The starting design is a nanobody (VHH) of 125 residues, modelled against a ubiquitin-like domain-containing protein from Agaricomycetes. The target sequence may cover just one domain of that protein.

Target: MGVGEEGEDIKPKLNVNIEYEGQICTMKLKSVTPFAKVFQAAEKRFNKEPGTLKFLFEGQRLRAEMTPAEVAMEDGDTIDAHLEQLGGAHCGQSMAST

Starting design: QVQLQESGGGLVQAGGSLRLSCTTSGFKSSRRDMSWFRQAPGEEREFVGAISGPSGSTDYADSVKGRFTISRDNAKNTFYLQMNSLKTEDTAVYYCAASFLTSENIGNEGYYDYWGQGTQVTVSS

The predicted pose of the binder on its target:
């Protein structure tokens, strides 16, 4: 696999922790690798369907296309995973009407 | 959890000097782009100057170049705006801001995700 052309060859991989309800999953990735890969790994590790977790770093929501470099993430930093808040929202019909 | 707090505002005579401070917590501000913006009553918020997190490079609005200097003390998580040769036109509420992303136009207020409450600077003639 290593065929990917990274945007830059600045390449120490980062250890990124993802924490969900006290459980921690650690992943190594290049600083230019989109968080989509991190989200997929976390969803598998915590047994969650895609789209059921939100991921926060320093109080801000991460998007799948963002990278560790873009948010100045450093080795050993932690992403906080939480369930998406669907809360008191109505089931299906309310979401469809929006 | 994430906070930016400005201090050092006040009343000063034209030609005088004032130093604003922005103390941050809840993130590692040394790796963030930090900026000062200002807003006078009835005006749009205006870029004053910024410092790049990693490189320490600074940039300033044309209206303040040569008079204002941004600096930082990473050990204290504090950023400063030294304002010299103040003019009545500098009267405004001054805001400290920090980016979440590292690769955008630092002069655009939409680039910044963390904001302080603002501190009033009033320059009397």
């Amino acid at each position: 696999m290593g065929v990917g052309e990274e945007g830059e060859d600045i390449k120490p991989k980062l250890n990124v922790n993802i924490e969900y309800e006290g459980q921690i999953c650690t992943m190594k990735l290049k600083s230019v690798t989109p968080f989509a890969k991190v989200f997929q790994a976390a969803e598998k590790r915590f047994n969650k369907e895609p789209g059921t977790l939100k991921f926060l770093f320093e109080g801000q929501r991460l998007r799948a296309e963002m990278t560790p470099a873009e948010v100045a993430m450093e080795d050993g930093d932690t992403i906080d995973a939480h369930l998406e808040q669907l809360g008191g929202a109505h089931c299906g019909q309310s979401m469809a009407s929006t | 959890q994430v906070q930016l707090q400005e201090s050092g505002g006040g009343l000063v005579q034209a030609g005088g000097s004032l130093r604003l401070s922005c103390t941050t917590s809840g993130f590692k501000s040394s790796r963030r782009d930090m900026s000062w913006f200002r807003q006078a009553p009835g005006e749009e918020r205006e870029f004053v100057g910024a410092i790049s997190g990693p490189s320490g490079s600074t940039d300033y609005a044309d209206s303040v170049k040569g008079r204002f200097t941004i600096s930082r003390d990473n050990a204290k998580n504090t950023f400063y705006l030294q304002m010299n040769s103040l003019k009545t036109e500098d009267t405004a509420v001054y805001y400290c801001a920090a980016s979440f992303l590292t690769s955008e136009n630092i002069g655009n207020e939409g680039y910044y995700d963390y904001w302080g409450q603002g501190t009033q600077v009033t320059v009397s003639s």

Numbering runs sequentially along each chain and follows no antibody scheme. Nothing here is measured in a lab: the structures are predicted, and each effect is called from a computed assessment of the interface.

The nanobody meets the target with CDR1 and CDR3. CDR1 faces acidic loops, where binder R31 forms salt bridges with target E58, E74 and D77, binder R32 with E58, and binder K28 with E74. Binder F27 rests against target E58. In CDR3, F100 lies on target F57, Q60, L62 and V71, while L101 and T102 sit by the short target helix that holds E70. Binder Y114 reaches target E58 and Q60. Each mutant is made from the best design so far, called the parent, and compared with it.

## Mutant 1: R32W

Tryptophan replaces R32 in CDR1. The arginine forms a salt bridge with target E58 and a hydrogen bond to the backbone of target V71.

The substitution is computed to be unfavorable, and the starting design remains the parent. The mutant cannot be placed on the target with confidence, so its contacts are unknown. A neutral indole cannot supply the salt bridge, which probably contributes to the loss.

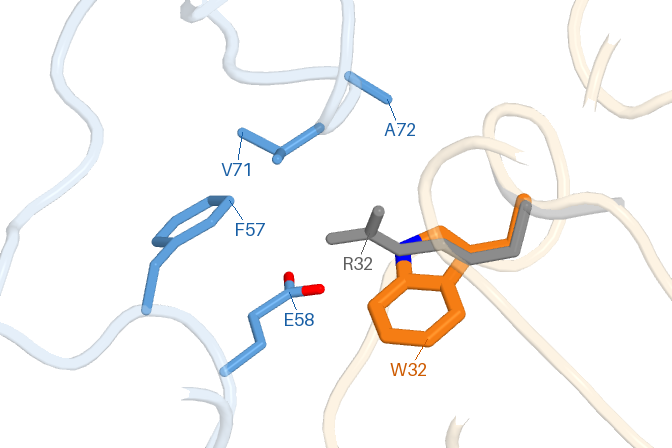
R32W laid onto the parent's pose, with the old side chain in gray, the new one in orange, and target F57, E58, V71 and A72 in blue. Here and below, any dashes link polar atoms that lie close in one sampled model; the text follows the consensus of the predictions, so the two can differ.

## Mutant 2: P54R

P54 in CDR2, which has no consistent contact with the target, becomes arginine.

Predicted binding is essentially unchanged, and the substitution is not kept. R54 finds no lasting partner either, and binder T102 stops packing against target A72. Even against an acidic site, an extra positive charge seems to offer little unless it reaches a carboxylate.

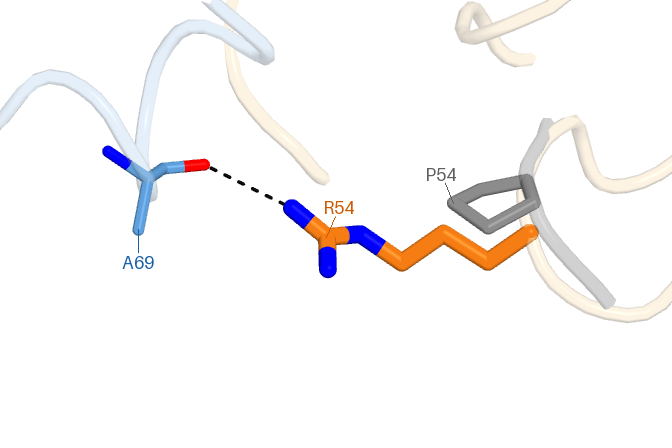
P54R, shown with target A69.

## Mutant 3: D33N

Asparagine takes the place of D33, which follows R31 and R32 in CDR1 and does not steadily touch the target. The side chain keeps its size and loses its charge.

This is predicted to boost binding, and the mutant becomes the parent. N33 also has no regular target partner, so direct contacts do not explain the gain. Removing a negative charge may reduce repulsion from the acidic target loops, or leave the neighboring arginines freer to engage them.

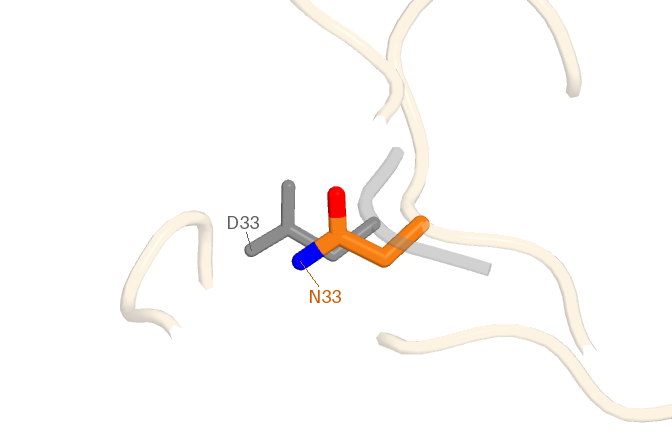
D33N, with no target residue near enough to be drawn.

## Mutant 4: L101V

L101 in CDR3, which lies against target E70 in the current parent, is shortened to valine.

The predicted effect is neutral, so the parent keeps its leucine. V101 only grazes target M66 and E70. In this background, the extra reach of leucine appears to add little.

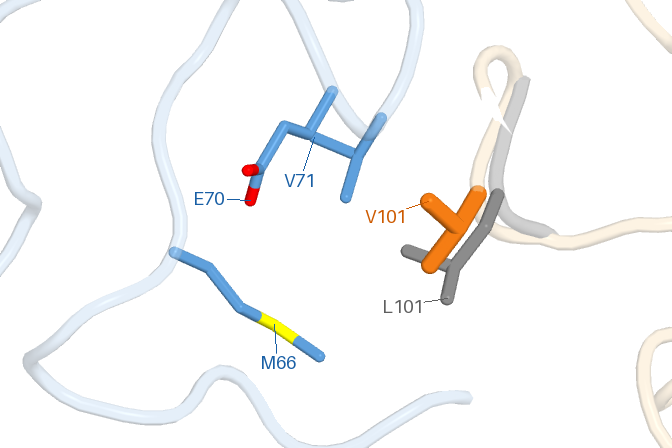
L101V beside target M66, E70 and V71.

## Mutant 5: F27G

The ring of F27 in CDR1 leans on target E58. Glycine removes the side chain altogether.

Predicted binding is sharply reduced, and the mutant is dropped. No reliable pose emerges. Plausibly the loss of packing combines with added backbone flexibility to unsettle the loop that presents binder R31 and R32.

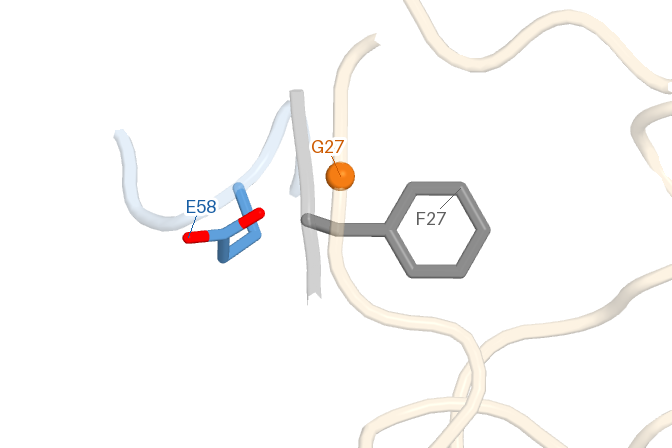
F27G, shown with target E58.

## Mutant 6: R32P

Proline goes in at binder position 32, where arginine pairs with target E58 and hydrogen-bonds to the backbone of target V71.

The mutant is a far poorer predicted binder, and R32 stays. Its placement on the target is uncertain. Proline can make neither of the arginine's polar interactions, and its constrained backbone may also bend CDR1.

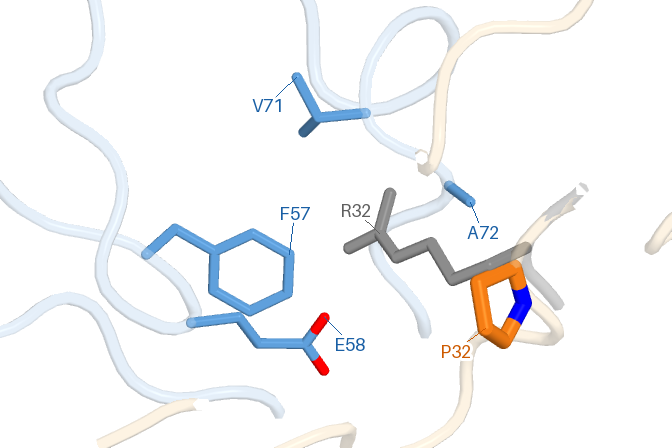
R32P laid onto the parent's pose, near target F57, E58, V71 and A72.

## Mutant 7: G26S

G26, at the start of CDR1, only brushes target E58. Serine gives the position a small polar side chain.

The predicted effect is strongly negative, and the parent stands. The complex has no dependable arrangement, and so faint an original contact does not explain the drop. Glycine may allow a backbone turn here that serine adopts less easily.

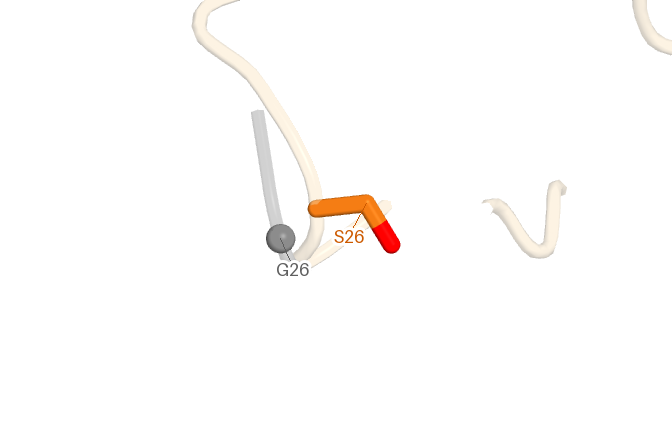
G26S, with no target residue within drawing range.

## Mutant 8: R32Y

Tyrosine is substituted for binder R32, the residue linking the target's E58 side chain and V71 backbone.

This is predicted to diminish binding greatly and is not carried forward. No trustworthy contacts can be assigned to Y32. Tyrosine, tryptophan and proline all lack a positive charge on a long, flexible arm, which suggests that this is what the site favors.

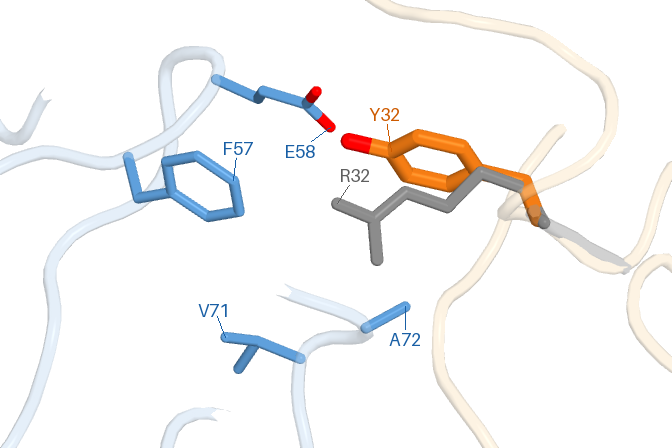
R32Y overlaid on the parent's pose, with target F57, E58, V71 and A72.

## Mutant 9: T102Y

T102 in CDR3 becomes tyrosine. In the parent, both its main chain and its side chain hydrogen-bond to the backbone of target E70, and it touches target A72.

The substitution is computed to be highly unfavorable, so threonine is retained. The prediction does not settle on a convincing pose. Backbone hydrogen bonds require the chains to lie close together, likely leaving room for threonine but not for a ring that carries its hydroxyl much farther out.

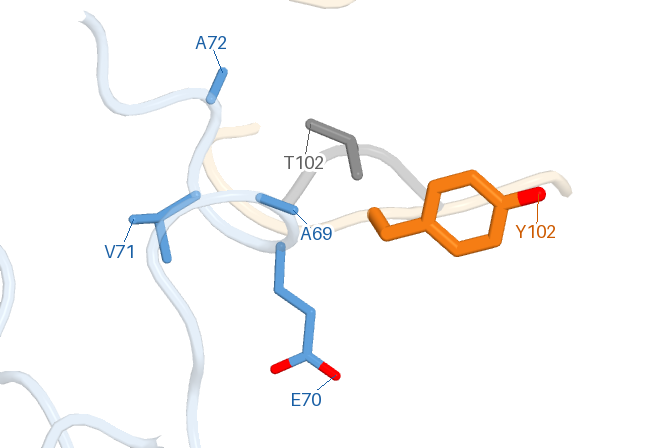
T102Y laid onto the parent's pose, next to target A69, E70, V71 and A72.

## Mutant 10: F100W

F100 in CDR3 covers a mostly nonpolar patch formed by target F57, Q60, L62 and V71. Tryptophan enlarges the aromatic group.

Predicted binding is reduced, and the parent keeps F100. Where the mutant would sit is unclear. The patch may match a phenyl ring closely enough that the wider indole pushes nearby contacts apart.

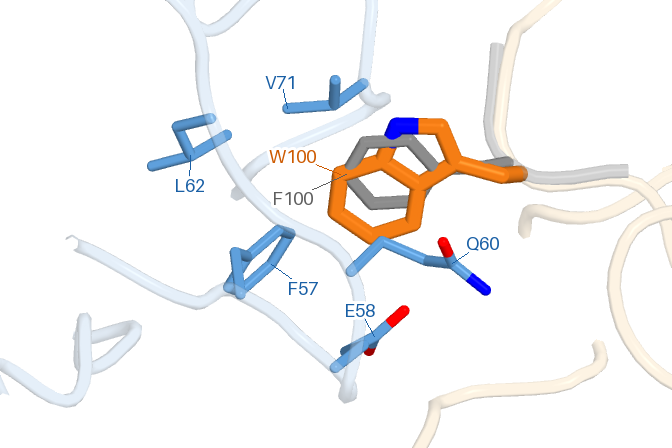
F100W among target F57, E58, Q60, L62 and V71.

## Mutant 11: R31Y

Tyrosine replaces R31 in CDR1. The arginine forms salt bridges with target E58, E74 and D77, hydrogen-bonds to the backbone of target A72, and lies along A72 and E74.

The result is a poorer predicted binder, which is set aside. Its pose is too uncertain to read. A cluster of carboxylates suits a charged group that donates hydrogen bonds in several directions, and a neutral phenol is probably a weak stand-in.

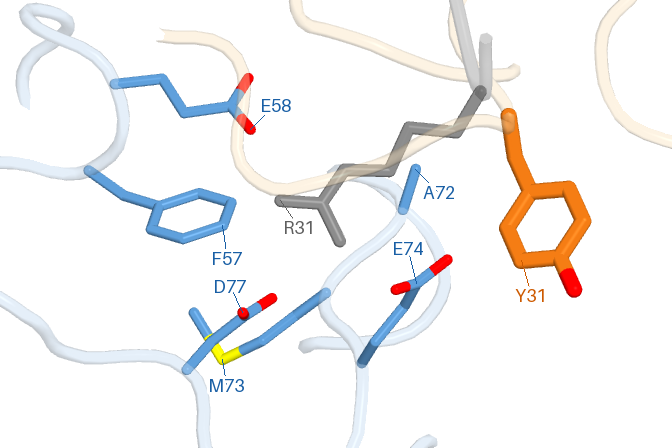
R31Y with target F57, E58, A72, M73, E74 and D77.

## Mutant 12: F100Y

This substitution adds a hydroxyl to binder F100, whose ring contacts target F57, Q60, L62 and V71.

Predicted binding falls steeply, and phenylalanine remains. The mutant has no well-defined position on the target. Its hydroxyl may clash or be buried without a partner. Taken with F100W, this suggests that the patch accepts little extra size or polarity.

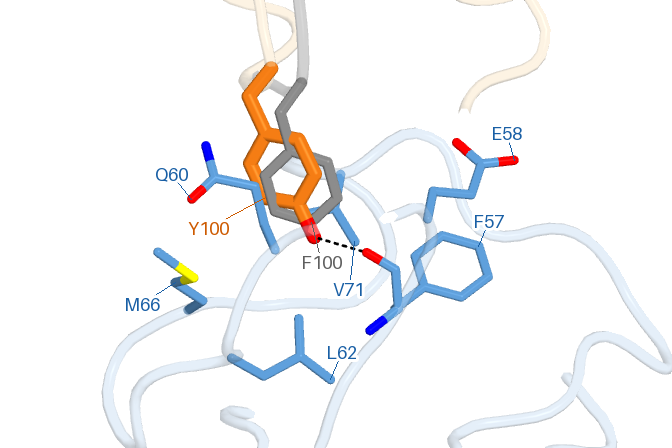
F100Y among target F57, E58, Q60, L62, M66 and V71.

## Mutant 13: S99Q

S99 sits just before F100 in CDR3 and has no persistent target contact. It is changed to the longer glutamine.

Predicted binding is greatly improved, and the parent is now D33N+S99Q. Q99 makes no steady contact with the target either, leaving the gain without a direct explanation. One possibility is that glutamine braces CDR3 from within the nanobody and helps position F100.

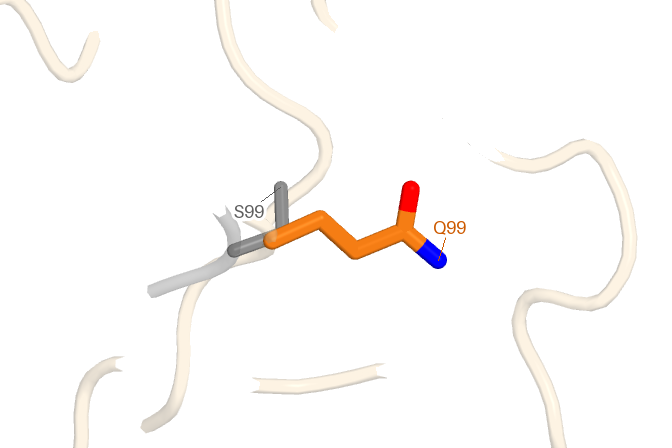
S99Q, with no target residue close enough to appear.

## Mutant 14: L101V

Valine replaces binder L101, this time in the D33N+S99Q parent, where the leucine rests on target E70.

The predicted effect is positive, making D33N+S99Q+L101V the parent. V101 packs against target M66 instead, and methionine is a plausible match for a compact hydrophobic side chain. The same substitution is neutral in mutant 4, whose parent differs only in lacking S99Q. Glutamine may therefore shift the loop enough for valine to fit well.

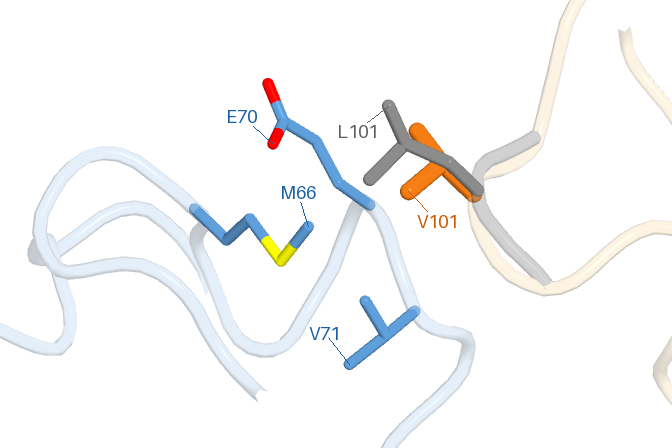
L101V, shown with target M66, E70 and V71.

## Mutant 15: F27K

Binder F27, packed against target E58, becomes lysine. This trades an aromatic ring for a flexible, positively charged chain.

The substitution is predicted to diminish binding severely and is discarded. K27 only skims target E74. Binder K28 gains packing on target F57 and a salt bridge with target E58, but its backbone hydrogen bond to E58 disappears, as does the one from the backbone of binder D113 to target Q60.

CDR1 appears to rearrange, and the new salt bridge does not compensate. As with glycine, the likely problem is the loss of nonpolar bulk at position 27.

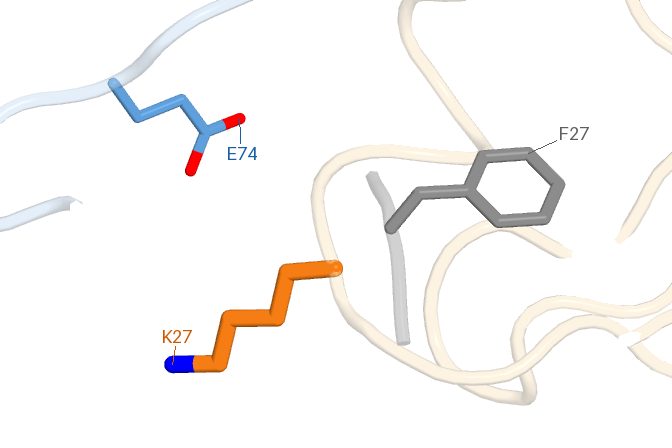
F27K near target E74, with the parent laid onto the mutant's pose.

## Mutant 16: Y114L

Leucine replaces Y114 at the end of CDR3. The tyrosine hydrogen-bonds to the backbone of target E58 and lies against target Q60.

The change is computed to be unfavorable, so Y114 stays. L114 hardly reaches Q60, and the backbone of binder D113 loses its hydrogen bond to that residue. Being shorter and lacking a hydroxyl, leucine probably lets this edge of the interface loosen.

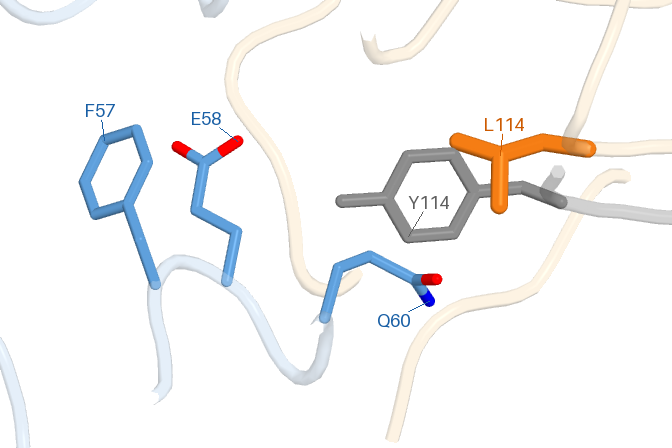
Y114L beside target F57, E58 and Q60.

## Mutant 17: F27L

Binder F27, in contact with target E58, is changed to leucine, which is nonpolar but not aromatic.

Predicted binding is about the same, and the parent is retained. L27 still packs against E58, although the backbone hydrogen bond from binder K28 to E58 is lost. Set beside glycine and lysine, this suggests that hydrophobic bulk matters more here than the ring itself.

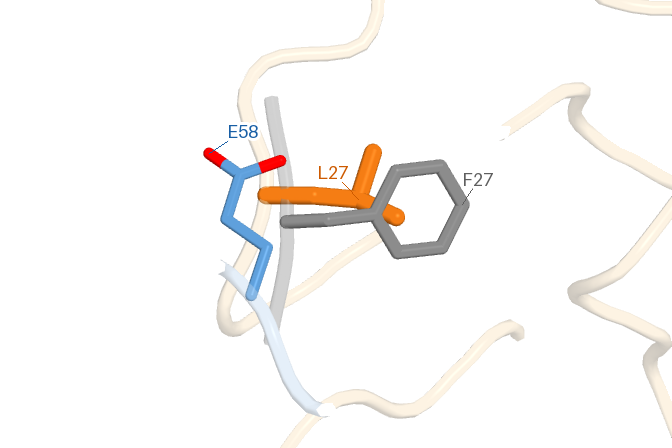
F27L, shown with target E58.

## The resulting design

The best design is D33N+S99Q+L101V. It is a far better predicted binder than the starting design, and its interface is modelled with confidence.

Final sequence: QVQLQESGGGLVQAGGSLRLSCTTSGFKSSRRNMSWFRQAPGEEREFVGAISGPSGSTDYADSVKGRFTISRDNAKNTFYLQMNSLKTEDTAVYYCAAQFVTSENIGNEGYYDYWGQGTQVTVSS

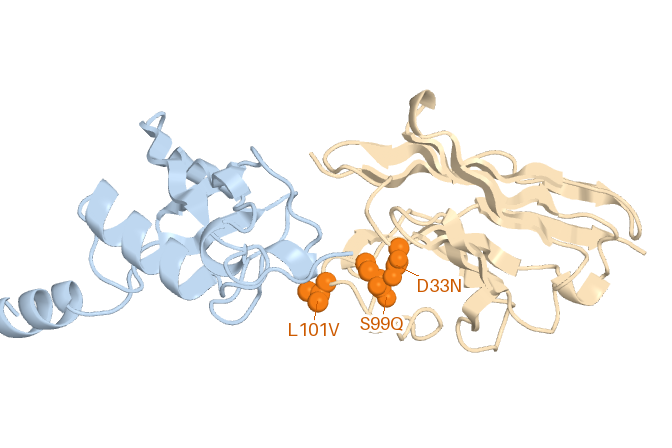
The whole final complex, with the target in pale blue, the binder in pale orange, and the side chains from D33N+S99Q+L101V as orange spheres.

## What the target wants

The predictions favor a binder that places positive charge precisely on the target's acidic loops. Binder R31 serves target E58, E74 and D77, and binder R32 ties target E58 to the V71 backbone. Every replacement tried for either arginine reduces predicted binding. Positive charge added elsewhere is computed to be neutral at position 54 and very costly at position 27, where a sizeable hydrophobic residue, phenylalanine or leucine, is preferred.

In CDR3, the predictions favor phenylalanine at 100 for the patch around target F57, L62 and V71. They also favor a small hydrogen-bonding threonine at 102 against the target E70 backbone, and tyrosine at 114 to span target E58 and Q60. Valine at 101 suits target M66, with a predicted benefit only when binder Q99 is present.

Binder positions with little or no target contact matter too. Glycine at 26, asparagine at 33 and glutamine at 99 are favored, perhaps through loop shape and local charge. The predictions argue against putting a side chain at 26, removing the nonpolar bulk at 27, giving up the arginines at 31 and 32, using a larger or more polar ring at 100, or crowding 102 with an aromatic.